The target was the FAD-binding FR-type domain of the toluate 1,2-dioxygenase electron transfer component from Pseudomonas putida. Its binding site combined a face of beta strands with the neighbouring loops, offering hydrophobic and aromatic side chains alongside several charged ones.

Target sequence: QAGYQAAISNVRQLSESTIALSIKSASLNQLAFLPGQYVNLQVPGSDQTRAYSFSSLQKDGEVSFLIRKLPGGLMSSFLTSLAKVGDSVSLAGPLGAFYLR

Starting design, a helical minibinder of 85 residues: SEERKRVLRQRKRAIVEDFGALGGPPKILSTNVAILVDLILDDRVERSTRYAARDNLRRVARAYPDPALRALIAEAVAYLDAAPD

Structure prediction before any mutation:
């Protein structure tokens, strides 16, 4: 729905299988979302996107995601090999209409 | 205990399968829940990260009143609260 540009603010391996990605931009202060909603993140250097649910509340224009490491995966390869703090990422969201069951 | 972990992993897999069959937002939610449960069950993960995962799961349980999802979350929270292995 809405598109944003943000910069990587942190990449941290939480376990052998899980990376935490944080991104930051002043424009993300306007991002409102519910638990379980997600965004499509563009994989830097590619026109492909991947969907990730927020793992944090938005604070000071920063949001975080948990990303499962996948052998040969474009996003996980980028995050483990190429990503630097300050790298630009594009995202679209929030998406998802999953509220109550 | 290892038995409690096994039961939790089994319930996690059932949630992922059930929500995964629905696709879209339910599938994405269950993937995130599964990651959070895995962090809670992994003794090599920093304690503060495991506690943050617990807090995140509590927010999910408040927002989504699905009984099986809430049961999984309640057991994962209780596992972490009871004592380190």

All structures and outcomes here were computed, and none was checked by experiment.

At the start, the binder's second helix lay across the target's strands, from Y38 to L66 and R68. The following loop made salt bridges to target E16 and R12, while the third helix and the loop after it reached target P35, S55 and F98. Each variant was built on, and compared with, the best design so far, called the working design.

## Variant 1: P26E

The P26E variant seemed, in the prediction, to bind about as strongly as the working design, and was not kept. Neither proline nor glutamate made steady target contact from this second-helix position. Elsewhere, binder Y64 and P65 lost their packing against target G36 and L100, respectively.

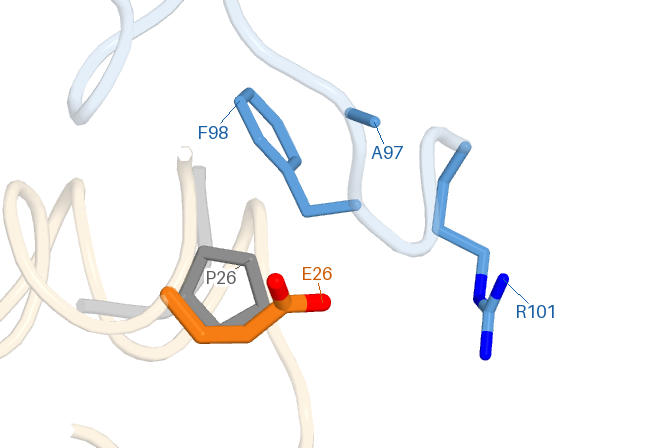
P26E near target A97, F98 and R101, with the old side chain gray, the new one orange and target residues blue. Here and below, any dashes link polar atoms that lie close in one sampled model; some don't hold up in repeat predictions, and the text doesn't count them.

## Variant 2: D38M and R59Y

Together, D38M and R59Y were predicted to be highly detrimental to binding. The variant could not be placed reliably on the target. Methionine could not reproduce the salt bridge from binder D38 to target R68, a plausible cost, but the third-helix replacement near target P35 may also have contributed.

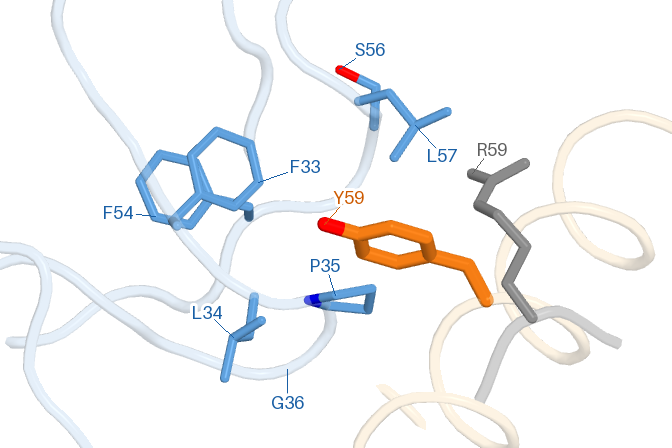
R59Y near target P35, S56 and L57.

## Variant 3: P26E and D38L

With P26E and D38L, the predicted hold on the target was looser than the working design's, and the binding geometry was uncertain. Since P26E alone had been neutral, suspicion fell on the leucine, which removed the negative charge facing target R68.

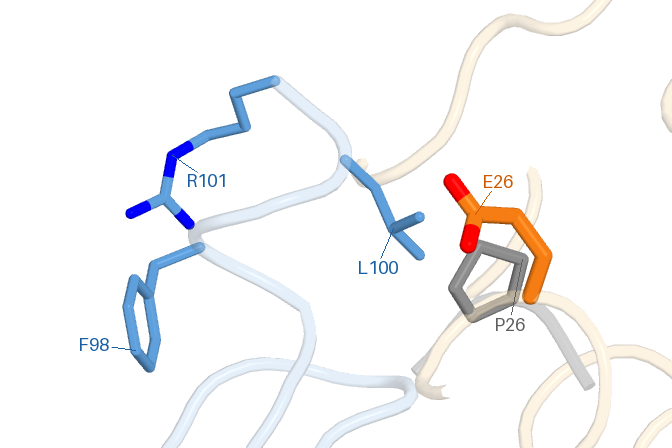
P26E near target F98, L100 and R101.

## Variant 4: I35T

I35T worsened computed binding. The binder's isoleucine, in the second helix, had packed against target L66 and R68. Threonine touched T18 and L66 and hydrogen-bonded to R68, but that bond apparently did not compensate for a smaller hydrophobic surface.

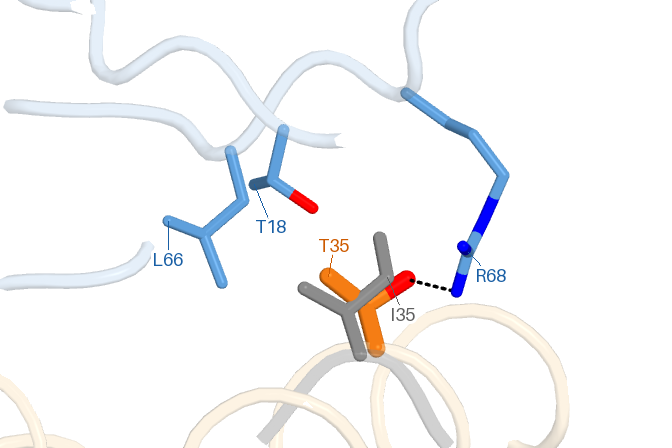
I35T beside target T18, L66 and R68.

## Variant 5: D66N and V77L

The binder with D66N and V77L was expected to bind more avidly, and became the working design. Its loop residue 66 went from grazing target R101 to grazing L100, while position 77, in the fourth helix, made no steady contact with either side chain. Binder F19 gained packing on target L100, whereas Y64 and P65 lost theirs on target Y99 and L100. Neither replacement could be credited separately.

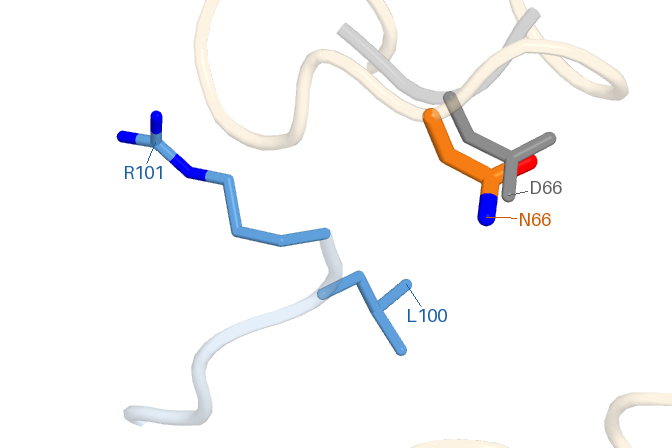
D66N near target L100 and R101.

## Variant 6: P25V and A34R

The variant carrying P25V and A34R appeared in the model to bind far less strongly than the working design. Valine kept the proline's contacts with target G96 and F98 but lost Y38, and binder I28 came away from target A51. The new arginine also put a positive charge beside target R68. Poorer packing, repulsion or both could have been responsible.

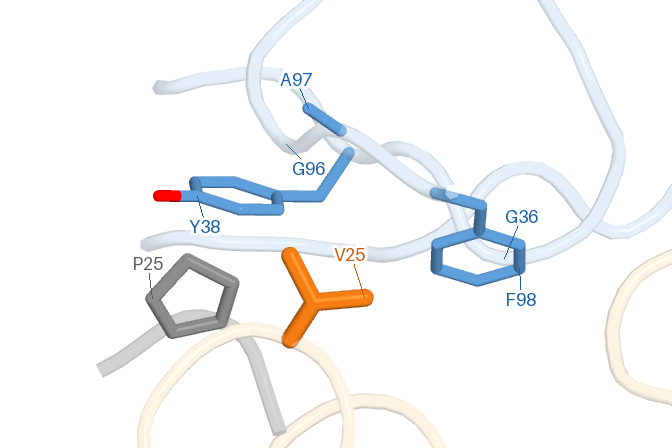
P25V beside target Y38, G96 and F98.

## Variant 7: R59S

For predicted binding, R59S was detrimental. Both arginine and serine packed against target P35 from the third helix, so the contacts offered no clear explanation.

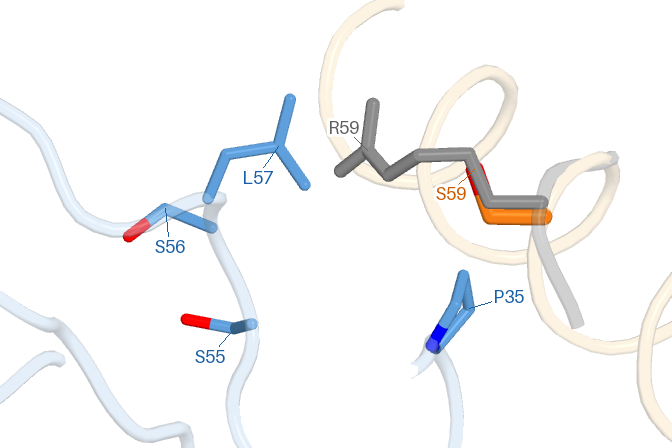
R59S near target P35, S55 and L57.

## Variant 8: L29V and I35R

Judged against the working design, L29V with I35R gave a much looser modelled hold, and no dependable arrangement of the complex emerged. Binder L29 had packed on target F98, and I35 on T18, L66 and R68. Valine shortened the first side chain, while arginine brought a probably unwelcome positive charge to the patch beside R68.

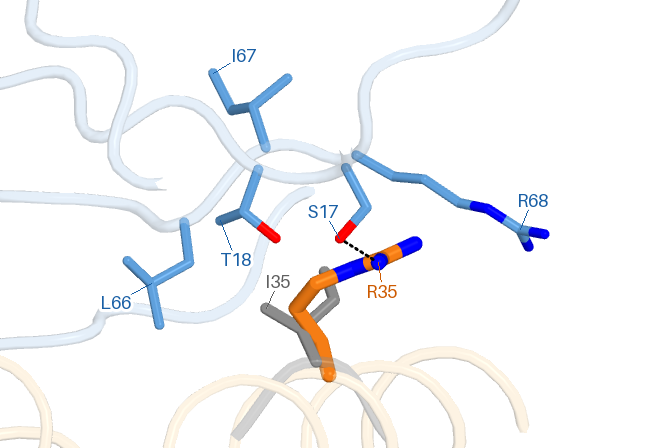
I35R near target T18, L66 and R68.

## Variant 9: I35G and E46T

For I35G with E46T, the computed verdict was much worse binding, with the binder's placement left in doubt. Glycine removed the side chain covering target T18, L66 and R68, and could have loosened the helix. Threonine removed the loop charge that had paired with target R12. Their separate costs were unknown.

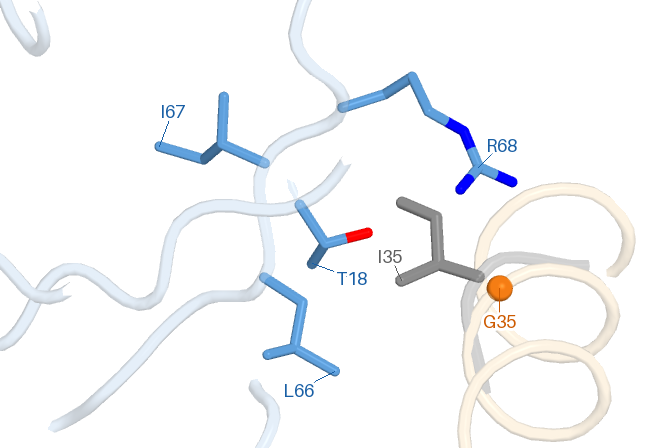
I35G near target T18, L66 and R68, with the variant laid onto the earlier design's pose.

## Variant 10: R11K

The binder with R11K was expected to bind less avidly than the working design. Neither side chain made steady target contact from the first helix, so any effect was probably indirect. Binder N66 gained packing on target L100, while I35 lost contact with target T18.

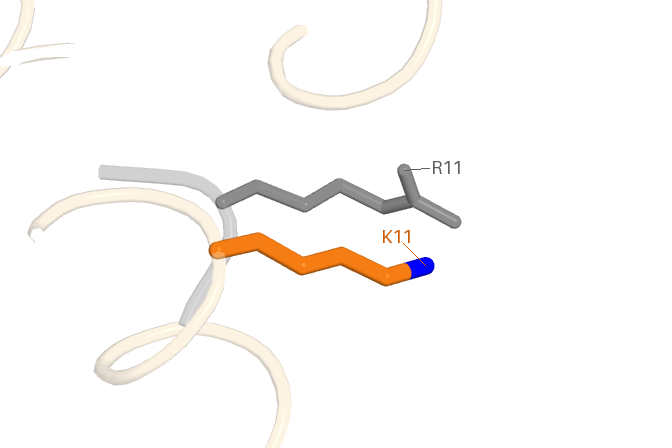
R11K, with no target residue close enough to be drawn.

## Variant 11: L29Q and D38Q

The L29Q and D38Q variant seemed, by prediction, to bind far less strongly, and its position on the target was unresolved. One glutamine replaced the hydrophobic partner of target F98, and the other neutralised the partner of R68. Every variant lacking binder D38 had now fared worse, though each carried a second replacement.

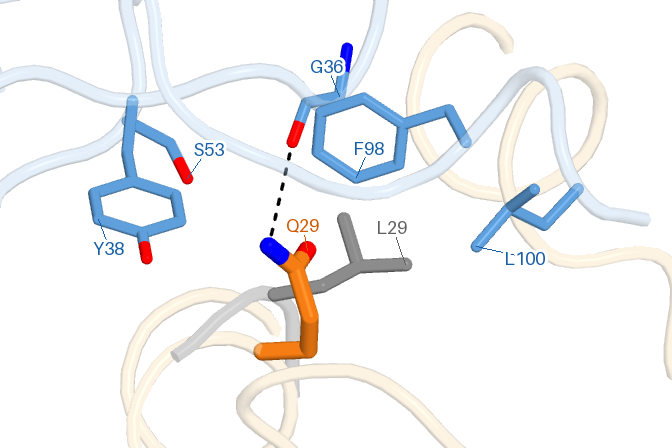
L29Q near target Y38, S53 and F98.

## Variant 12: A34W

A34W was strongly detrimental to modelled binding. The second-helix alanine had only brushed target R68, whereas tryptophan packed against it. Meanwhile, binder L29 lost target F98, and Y64 lost both G36 and F98. The bulky ring may have shifted the binder, gaining a local contact at the expense of distant ones.

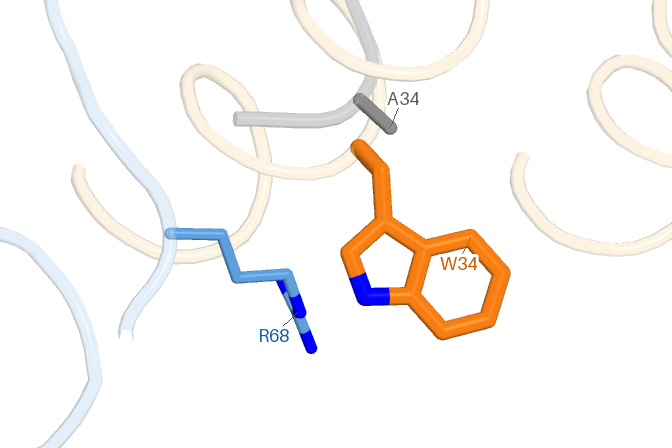
A34W beside target R68.

## Variant 13: A34G and V45Y

With A34G and V45Y, the predicted hold was far looser than the working design's, and no reliable complex was obtained. Binder A34 had lightly touched target R68, and loop residue V45 had skimmed L14 and S15. Glycine might have destabilised the helix, or tyrosine crowded the edge of the site.

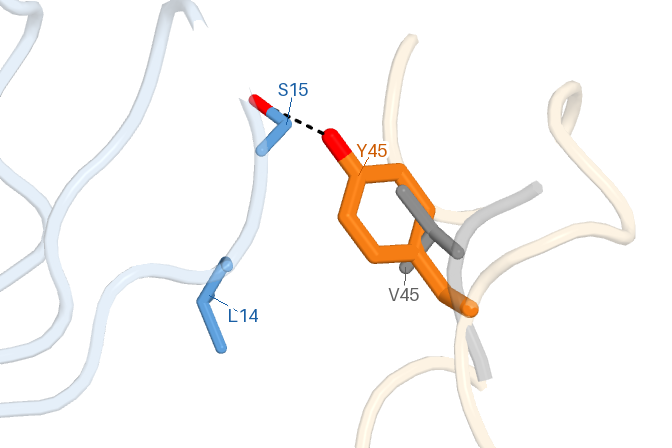
V45Y near target L14 and S15.

## Variant 14: P26A and R59I

P26A with R59I greatly worsened computed binding. In this working design, binder P26 packed on target F98, whereas alanine merely grazed L100. Isoleucine retained the contact with target P35, as serine had, suggesting that touching P35 was not all that arginine contributed. The lost F98 contact may also have mattered.

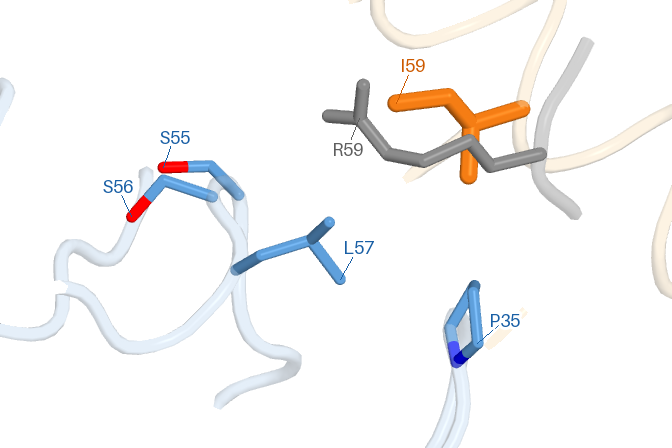
R59I near target P35, S55 and L57.

## Variant 15: I35V and V60I

The binder with I35V and V60I was expected to bind far less avidly. Valine still reached target T18, L66 and R68, while third-helix position 60 lost a marginal contact with target P35. These small differences did not explain so large a drop.

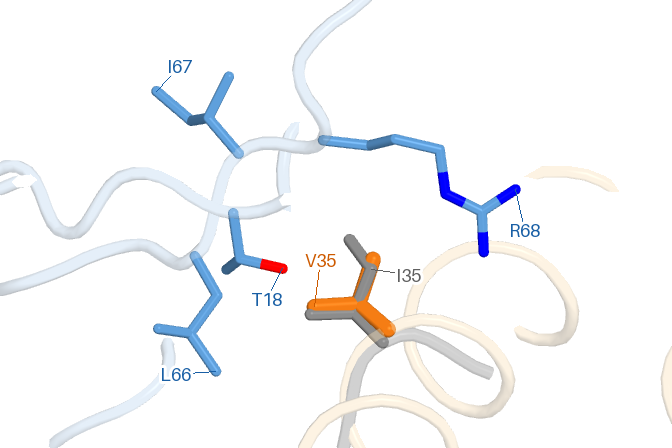
I35V beside target T18, L66 and R68.

## Variant 16: L36E and R62E

The variant with L36E and R62E appeared in the prediction to bind far more strongly, and became the working design. In the second helix, glutamate packed on target L66 as leucine had. Third-helix position 62 made no steady contact before or after, and binder Y64 lost its packing on target G36. No new salt bridge explained the gain. A more negative binder might have suited the site's arginines, but neither replacement was tested alone.

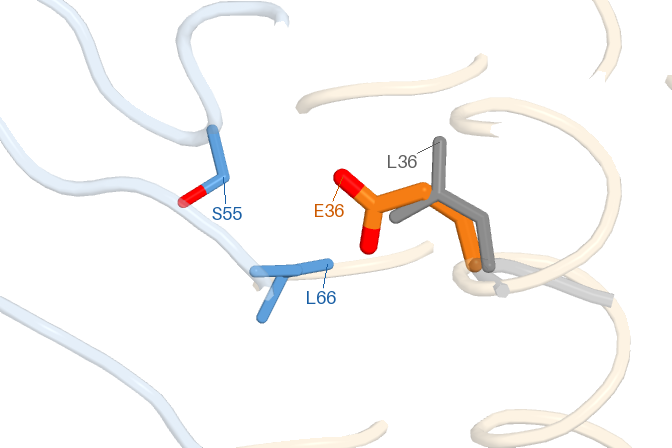
L36E near target S55 and L66.

## Variant 17: P26E

For predicted binding, P26E was beneficial on this background, and it was kept. Proline had no steady contact here, whereas glutamate just reached target R101, perhaps adding a weak attraction. Binder L29 lost its packing on target G36. The same replacement had been neutral in the starting design, so its value apparently depended on the surrounding sequence.

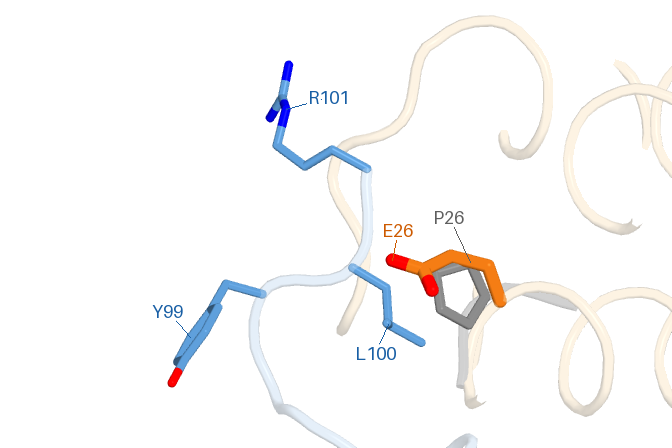
P26E near target Y99, L100 and R101.

## What the target wanted

The last variant was the best overall, carrying P26E, L36E, R62E, D66N and V77L. It was predicted to bind far better than the start, with a confidently modelled interface.

Final design: SEERKRVLRQRKRAIVEDFGALGGPEKILSTNVAIEVDLILDDRVERSTRYAARDNLRRVAEAYPNPALRALIAEALAYLDAAPD

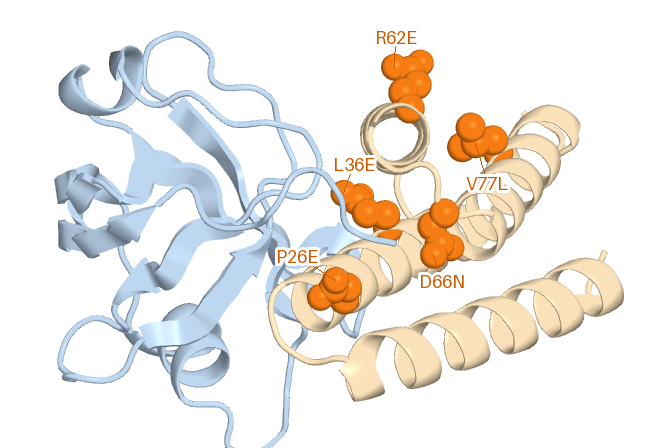
The final complex, with the target pale blue, the binder pale orange and side chains that differ from the start as orange spheres.

The predictions favored a hydrophobic stripe along the binder's second helix: P25 and I28 against target Y38, I35 against T18, L66 and R68, and L39 against L14, T18 and L66. Every variant replacing I35 fared worse. Charged partners bordered this stripe, with binder D38 facing target R68, E46 facing R12 and R44 facing E16.

Farther along, binder R59 packed on target P35 and L57, and no substitute tried was favored. Binder N56 hydrogen-bonded to the backbone of target S55, while Y64 bonded to that of A97 and packed on F98, although neither binder residue was varied.

The predictions also favored glutamate at binder positions 36 and 62 as a pair, and then at 26. They argued for keeping alanine at 34 and, less directly, leucine at 29. The things to avoid were bulk or positive charge beside target R68, loss of its acidic partner, and a smaller or more polar side chain at binder position 35.